# Designing a nanobody against a SnoaL-like protein

The target is a SnoaL-like domain-containing protein from an Actinomycetes bacterium, and the sequence here may be just one domain of it. The site combines a protruding loop with neighboring helices. The binder is a 113-residue nanobody, numbered sequentially along its chain rather than by an antibody scheme.

Target sequence: MTAEFSAVEAARECLDMIQAFDIAGAAGRFAPEGVLELPMRPEPLPRQLRGADIEKFMRLLPKLFARLDFVERRYHQSTTPTSAVVEYRGDAVTHTGKPYLNTYIGVFEFDDQGRVLLWREYFDPLVLQQTFAD

Starting nanobody: QVQLQESGGGLVQAGGSLRLSCAASGNISSIFVMGWYRQAPGKEREFVAAIAILDYTFYADSVKGRFTISRDNAKNTVYLQMNSLKPEDTAVYYCASDNNKYWGQGTQVTVSS

Predicted complex (target, then binder):
């Protein structure tokens, strides 16, 4: 059971799905009560997303970016077996050719069935806003 | 500096409709996101709806299916179409932008039963 589940591998799969724009796959990893938390997102946009709002947000990503890569990933296994932290960089290009380079920390918590209970993603909001200010 | 001005509030019977407008002026090229909050007497201000780039929208659960936020970029104006209004929607509605740095003065919406 614990030997079969790896929080680090589960987190890696979530990042891989977003990078591939497999939005249905990524959103499908969430438990029904799961939360995608984006603490740096500019108000009045909400910073906690649940249910259908998770997939709605994720479907924005392929509309914003022609390519989105998550590189320089460093995975940290928590002392709690079902939790992991990932440091990584975003390396993306908008559909108008503008580069987007950002730095992320993702905190992942999983239920006993390996579904996402929490995905909290920290990023530099200034980089995001400047990329799309035009 | 950005200035926000709400309009379109008023008195309406339950089940009716109103459209609020929030016109933006000043250094508007810097605006990333706009939205609406409301505050009823004796209650805390609460989020209603937001709109950002690519018409990405989000709604409070209490207004989903009844309210629609939209943007007219040519007029630098955001709209809140409010349908199927309930007495519980009675409040002052405020337009806000960019990490709630800019606010309008508010427009009163009163829904009578």
């Amino acid at each position: 059971m614990t030997a079969e589940f790896s929080a680090v591998e589960a987190a890696r799969e979530c990042l891989d799905m977003i990078q591939a724009f497999d939005i249905a796959g990524a959103a499908g990893r969430f438990a029904p009560e799961g939360v995608l938390e984006l603490p740096m997102r500019p108000e009045p946009l909400p910073r906690q997303l649940r249910g259908a709002d998770i997939e709605k947000f994720m479907r924005l990503l392929p509309k914003l970016f022609a390519r989105l890569d998550f590189v320089e990933r460093r995975y940290h296994q928590s002392t709690t077996p079902t939790s992991a932290v990932v440091e990584y960089r975003g390396d993306a290009v908008t559909h108008t050719g503008k580069p987007y380079l950002n730095t992320y920390i993702g905190v992942f918590e999983f239920d006993d069935q390996g579904r996402v209970l929490l995905w909290r993603e920290y990023f530099d909001p200034l980089v995001l806003q400047q990329t799309f200010a035009d | 500096q950005v200035q926000l001005q709400e309009s379109g509030g008023g008195l309406v019977q339950a089940g009716g409709s109103l459209r609020l407008s929030c016109a933006a002026s000043g250094n508007i090229s810097s605006i990333f996101v706009m939205g609406w909050y409301r505050q009823a007497p004796g209650k805390e201000r609460e989020f209603v709806a937001a709109i950002a780039i690519l018409d990405y929208t989000f709604y409070a659960d209490s207004v989903k299916g009844r309210f629609t936020i939209s943007r007219d970029n040519a007029k630098n104006t955001v709209y809140l179409q409010m349908n199927s209004l309930k007495p519980e929607d009675t409040a002052v509605y405020y337009c806000a932008s960019d990490n709630n740095k800019y606010w309008g003065q508010g427009t009163q919406v009163t829904v009578s039963s």

On the target, the loop runs through R41, P42, E43, P44, L45, P46 and L49. One helical stretch presents D53, K56, F57, L60, K63 and L64, and another presents L128, Q129 and F132, followed by A133 and D134 at the tail.

Nothing here is measured in a lab: every structure and every outcome is a computed prediction. Each variant is made from, and compared with, the best design so far, which I call the parent.

## CDR2 along the loop and helix

Modeling suggests that with A52S, I53V and F58M together, the binder retains about the same affinity. The shorter V53 lets go of target L64 and F132, and S52 only grazes target L45. However, binder M58 adds L45 to the phenylalanine's old partners, target P46, L49 and D53, while binder L54 picks up F132. The gains may offset the losses, and the parent stays.

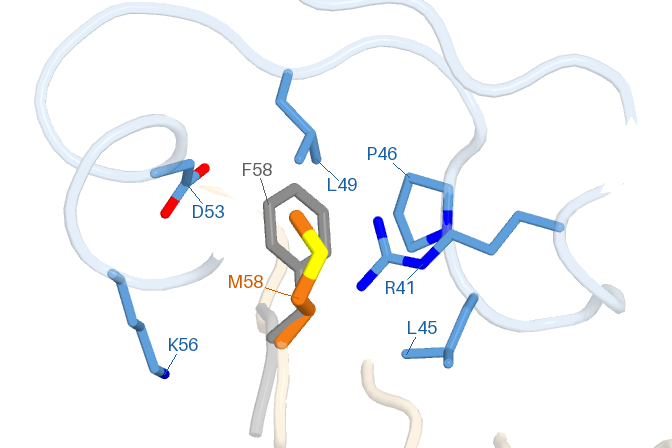
F58M beside target L45, P46, L49 and D53, with the old side chain gray, the new one orange and target residues blue, as in all the close-ups. Throughout, dashed lines are the polar contacts of just the one model drawn; the text follows the consensus of the predictions, so the two can differ.

Y56L makes predicted binding much weaker. The parent's tyrosine hydrogen-bonds to target R41 and nestles among R41, L45, K56, F57 and L60. With leucine, no reliable complex emerges. A shorter, branched side chain probably cannot span this space between loop and helix as a ring does, so the tyrosine stays.

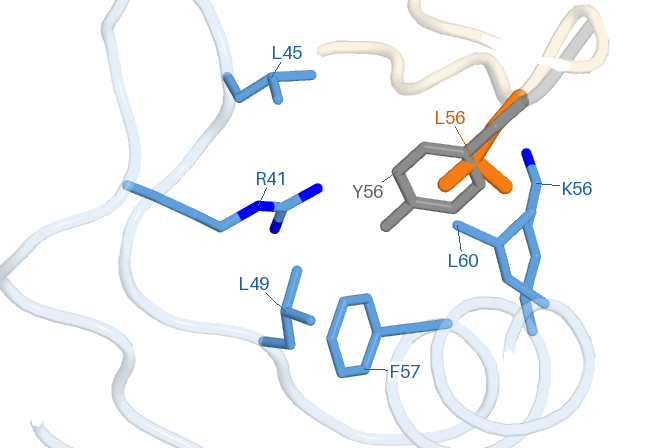
Y56L among target R41, L45, K56, F57 and L60.

## The proline-rich loop and its surroundings

Consider V33A, in CDR1. Relative to the parent, the predicted affinity is raised. Valine touches target P42, P44 and L45, whereas alanine keeps only L45. The neighbors rearrange: binder F32 shifts from P42 to L45, and binder D98 meets P42 and forms a backbone-to-backbone hydrogen bond with target E43. My reading is that a smaller side chain lets this stiff loop settle more comfortably. This variant becomes the parent.

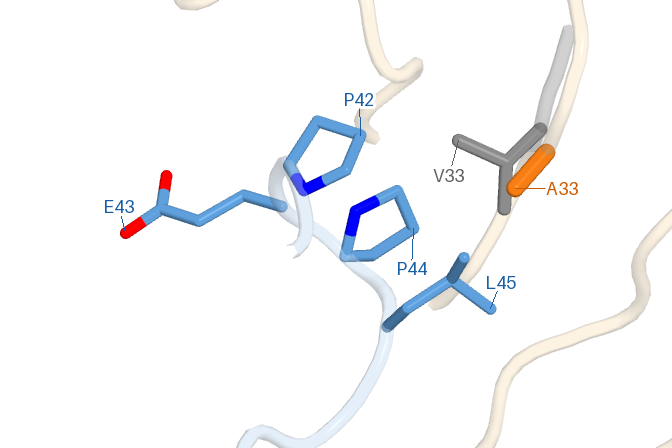
V33A next to target P42, E43, P44 and L45.

Against that parent, Y56F, F58M and D98E are predicted to give a better binder. F56 keeps the tyrosine's contacts with target F57 and L60 and adds target K56. M58 holds target P46 and trades L49 for D53. E98 loses the aspartate's hydrogen bonds to target E43 and Q129, but binder N99 takes over the backbone bond to E43. No replacement can be credited alone, and all three carry forward.

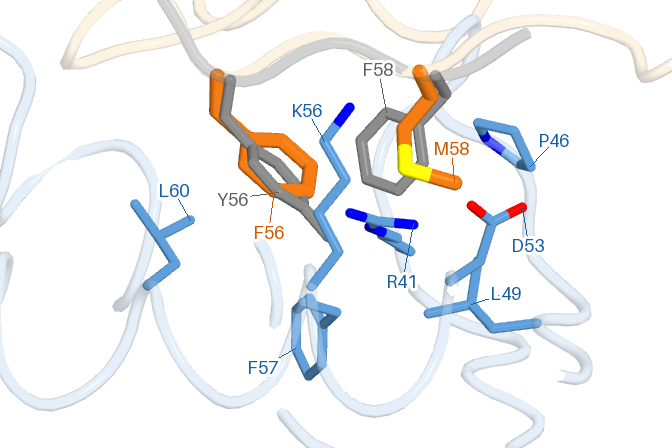
Y56F and F58M with target P46, L49, D53, K56, F57 and L60.

With the parent as the baseline, A50M plus T57H sharply lowers predicted affinity. M50 still touches target P44 and L45, but binder A33 and A52 both lose L45, as though the extra bulk displaces the loop. H57 keeps the backbone hydrogen bond to target K56 but lacks the one made by threonine's side chain. Either could be costly, and neither is kept.

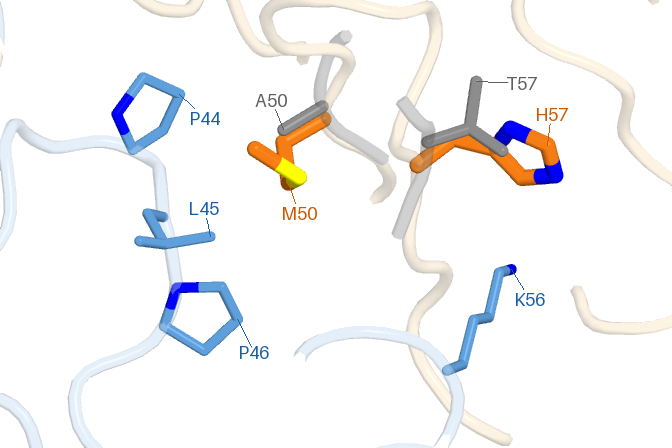
A50M and T57H near target P44, L45, P46 and K56.

In the model, the binder loses affinity upon F32Y, M34W and A96V. Y32 keeps target P42 and Q129 but gives up L45 and L128, perhaps because a hydroxyl suits those leucines poorly. W34 brushes target P44 as lightly as methionine does, while V96 makes firmer contact there than alanine. Binder N99 also loses its hydrogen bonds to target E43. The parent is unchanged.

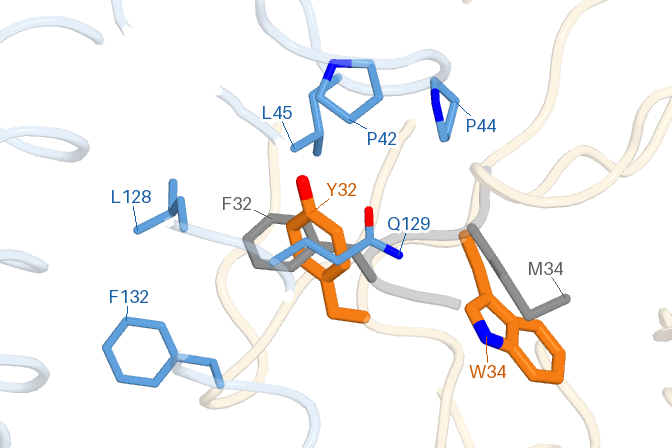
F32Y and M34W with target P42, P44, L45, L128, Q129 and F132.

## Around the target's R41 and K56

F56Y with M58E makes predicted binding stronger. The restored tyrosine adds target L45 to the ring's contacts with target K56, F57 and L60. E58 keeps target P46, leaves the acidic target D53 and forms a salt bridge with target R41. That charge pairing is an attractive explanation, though the two replacements are not separated here. This variant is the new parent.

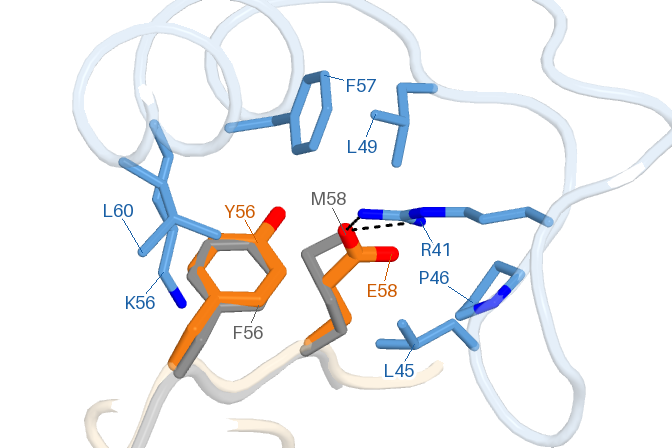
F56Y and M58E with target R41, L45, P46, K56, F57 and L60.

Now take Y56F with S97H. Modeled affinity falls far below the parent's. F56 loses target L45, and H97 has no stable contact where serine skims target E43 and P44. Binder F32 also loses L45, and binder T57 loses its side-chain bond to target K56. Since F56 served in an earlier parent, the histidine may account for much of the drop, but that is untested. Both are discarded.

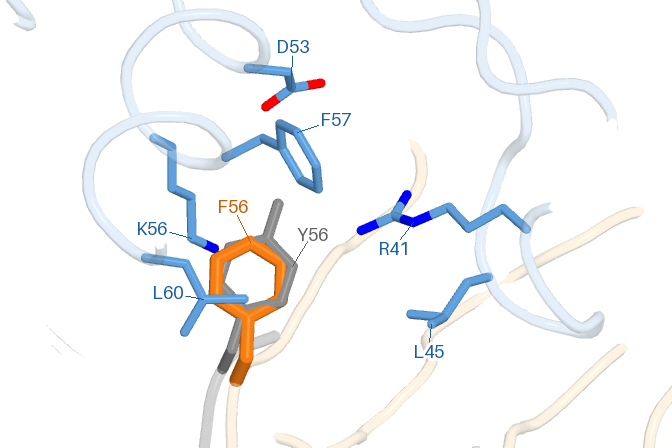
Y56F among target R41, L45, K56, F57 and L60.

Against the parent, Y56W is predicted to leave a poorer binder. Tryptophan still lies against target K56, F57 and L60 but misses L45. Along CDR2, I53 loses target L64, L54 loses target L60, and T57 loses its side-chain hydrogen bond. The larger ring seems to disturb its neighbors' fit, so tyrosine remains.

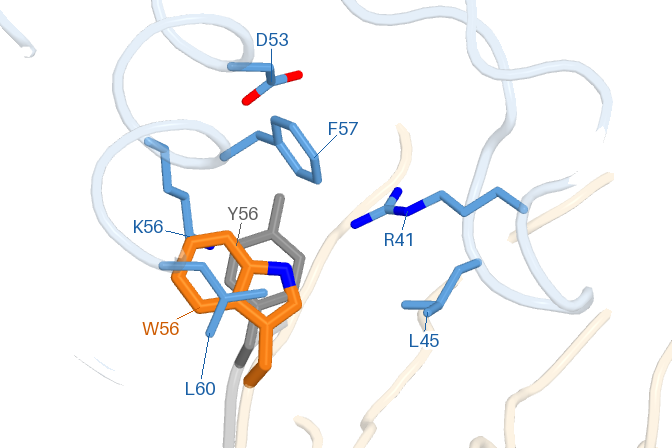
Y56W among target R41, L45, K56, F57 and L60.

## CDR1 and CDR2, from the tail to the loop

Taking the parent as the baseline, S30T keeps predicted affinity about level. Serine only skims target A133 and D134, and threonine rests more fully against D134. A little extra contact at this peripheral spot apparently adds nothing useful, and the replacement is not adopted.

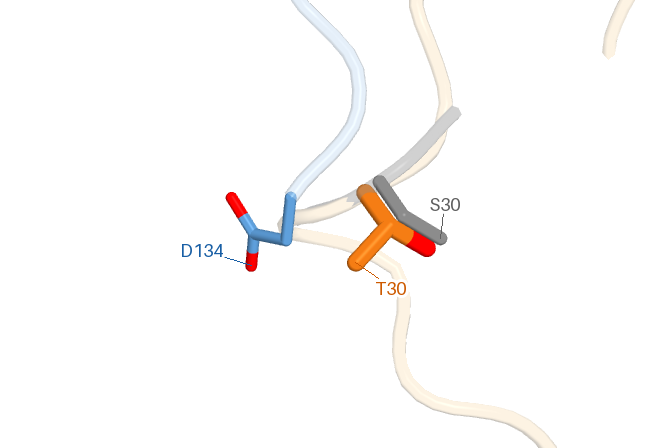
S30T beside target D134.

Modeling suggests that the binder loses much of its affinity upon G35K, A52P and Y56D. In the parent, G35 sits just within reach of target P44, A52 touches target L45, and Y56 lies between loop and helix. The variant cannot be placed with confidence. Charges in these largely nonpolar surroundings and a proline constraining CDR2 are all plausible causes, and none is kept.

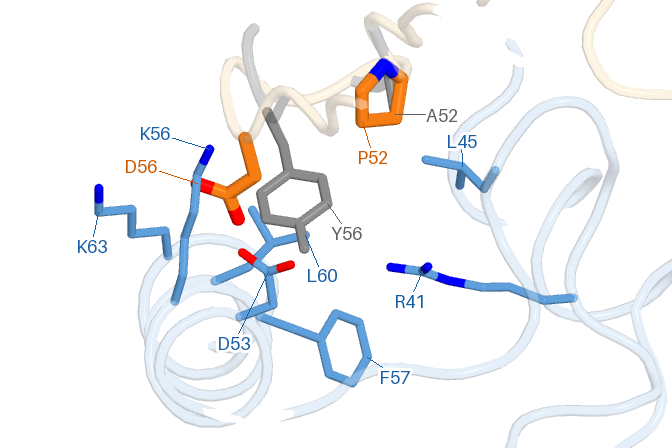
Y56D and A52P, laid onto the parent's pose, near target R41, L45, K56, F57 and L60.

I53F with E58D makes modeled binding far weaker. Yet F53 touches target L64 and F132 just as isoleucine does, and D58 keeps both the salt bridge to target R41 and the contact with P46. Binder Y56 even gains a hydrogen bond to R41. The contacts do not explain this result, and the parent stands.

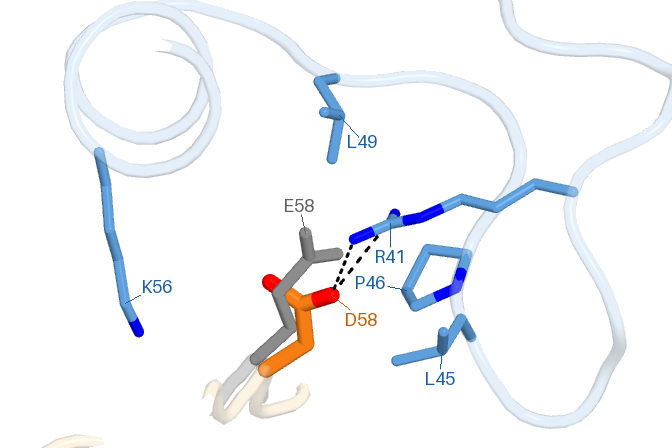
E58D with target R41, L45, P46, L49 and K56.

Consider S29Y, G35N and T57A. Predicted affinity is greatly lowered, and the model finds no convincing arrangement for the complex. The parent's S29 and G35 make only glancing contact with target D134 and P44, respectively. Alanine cannot supply T57's side-chain hydrogen bond to target K56, and asparagine may crowd the space glycine leaves open. The blame cannot be apportioned, and all three are dropped.

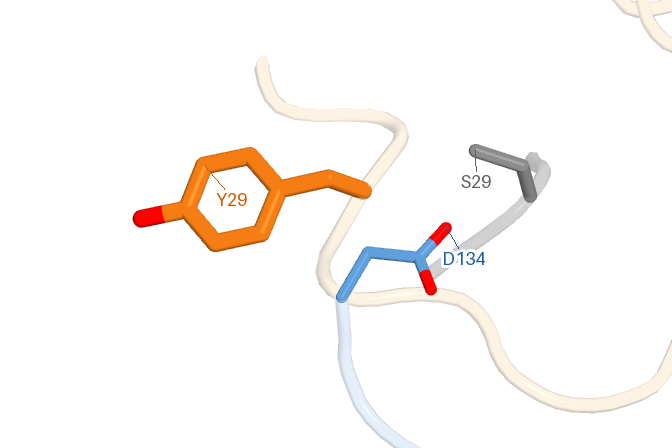
S29Y, laid onto the parent's pose, near target D134.

## The polar contacts of CDR2 and CDR3

Compared with the parent, S29L, T57I and N99E are expected to give a much poorer binder. L29 stays as marginal to target D134 as serine, and I57 keeps only the backbone bond to target K56. N99 bonds to the backbone of target E43 and to target Q129, whereas E99 has no lasting contact, possibly because E43 repels it. New hydrogen bonds from binder Y37, Y56 and E98 apparently do not compensate, so the parent stays.

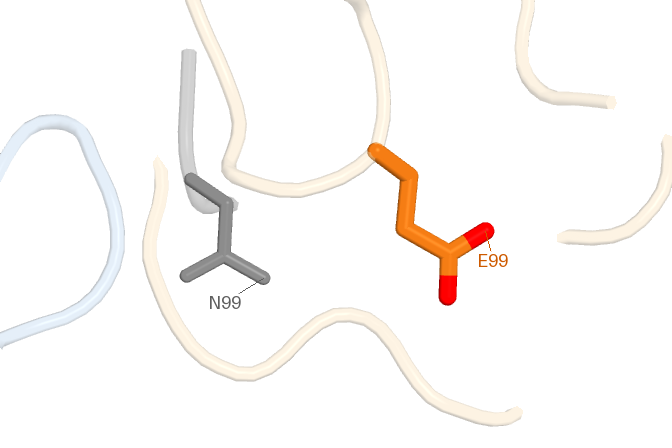
N99E, with the parent laid onto the variant's pose and no target residue close enough to be drawn.

From the parent's baseline, Y56Q steeply lowers predicted affinity. Of tyrosine's partners, target L45, K56, F57 and L60, glutamine keeps only L60. Binder L54 slips off L60, and binder T57 again loses its side-chain bond. A flexible amide seems a poor substitute for a broad ring, and tyrosine is retained.

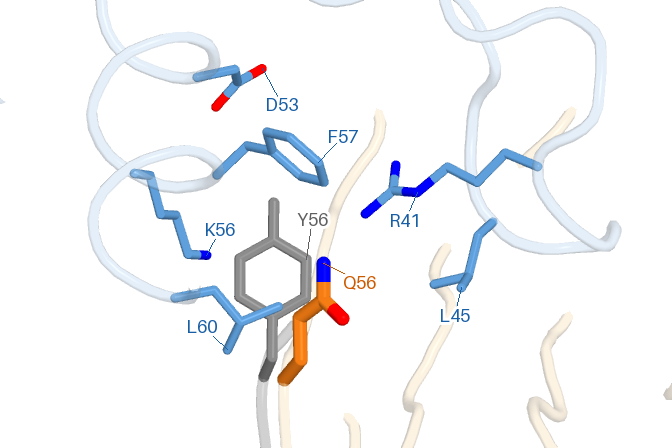
Y56Q among target R41, L45, K56, F57 and L60.

## The target's leucines and F132

With A52P and I53L, modeling suggests a large loss of affinity. The parent's A52 touches target L45 while I53 bridges target L64 and F132, but the variant has no dependable binding mode. Proline is a suspect because it restricts the backbone and removes an amide hydrogen, though it is never tried alone. Neither replacement carries forward.

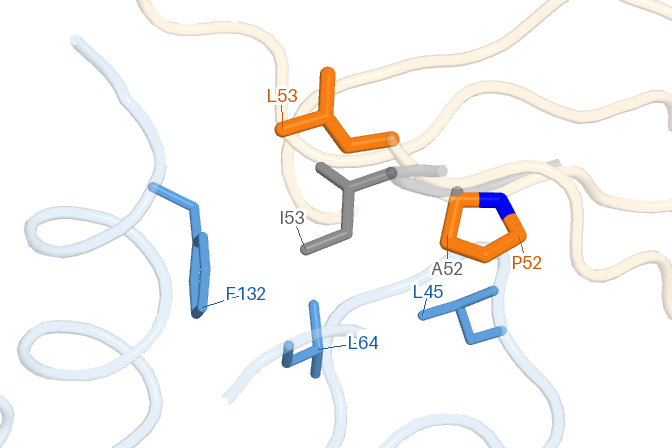
I53L and A52P near target L45, L64 and F132.

F32Y, A50E and L54G together make predicted binding much weaker, again without a trustworthy model of the complex. In the parent, F32 contacts target P42, L45, L128, Q129 and F132, A50 faces target P44 and L45, and L54 covers target L60, K63 and L64. Adding a hydroxyl, burying a charge and removing a leucine side chain could each spoil this mostly hydrophobic fit. The parent is kept.

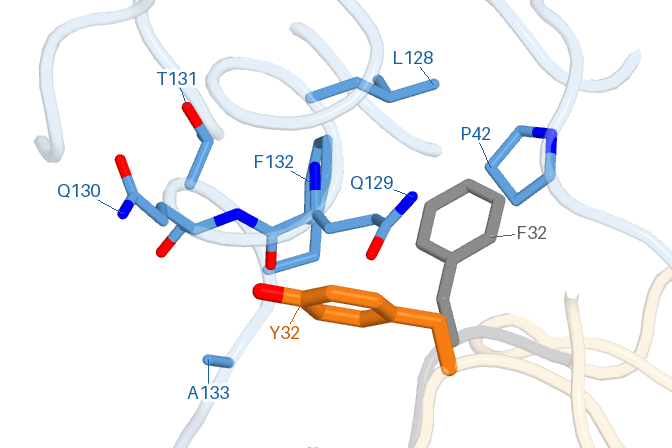
F32Y, laid onto the parent's pose, near target P42, L128, Q129 and F132.

## What this target wants from a binder

The best design overall carries V33A, F58E and D98E, with position 56 back at tyrosine. It is predicted to bind far better than the starting nanobody, and its interface is modeled with confidence.

Final nanobody: QVQLQESGGGLVQAGGSLRLSCAASGNISSIFAMGWYRQAPGKEREFVAAIAILDYTEYADSVKGRFTISRDNAKNTVYLQMNSLKPEDTAVYYCASENNKYWGQGTQVTVSS

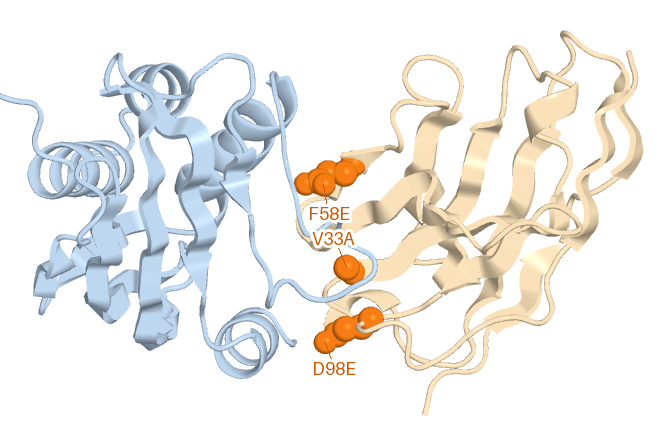
The whole final complex, with the target pale blue, the binder pale orange and the side chains that differ from the start as orange spheres.

The predictions favor small side chains facing target P44 and L45, with alanine at binder positions 33, 50 and 52. Only the benefit of A33 is shown in isolation. Larger hydrophobic residues surround them: binder Y37 and F47 on target P44 and P46, binder F32 reaching from the loop to target L128 and F132, and binder I53 and L54 on the patch around target L64.

At binder position 56, they favor a single aromatic ring lying between target L45 and the helix. Tyrosine is best supported, and phenylalanine works in one background. Tryptophan is predicted to weaken binding, and leucine or glutamine to weaken it greatly.

The favored polar contacts are binder E58 with target R41, binder T57 with target K56, binder K64 with target D53, and binder N99 with the target's E43 backbone and Q129.

On the less certain evidence of combined replacements, the predictions argue against bulk or charge at binder positions 35 and 50, proline at 52, tyrosine at 32, glutamate at 99 and losing threonine at 57. Extra contact with the target's tail brings no predicted gain, so the fit around the loop and helix looks like the place to concentrate.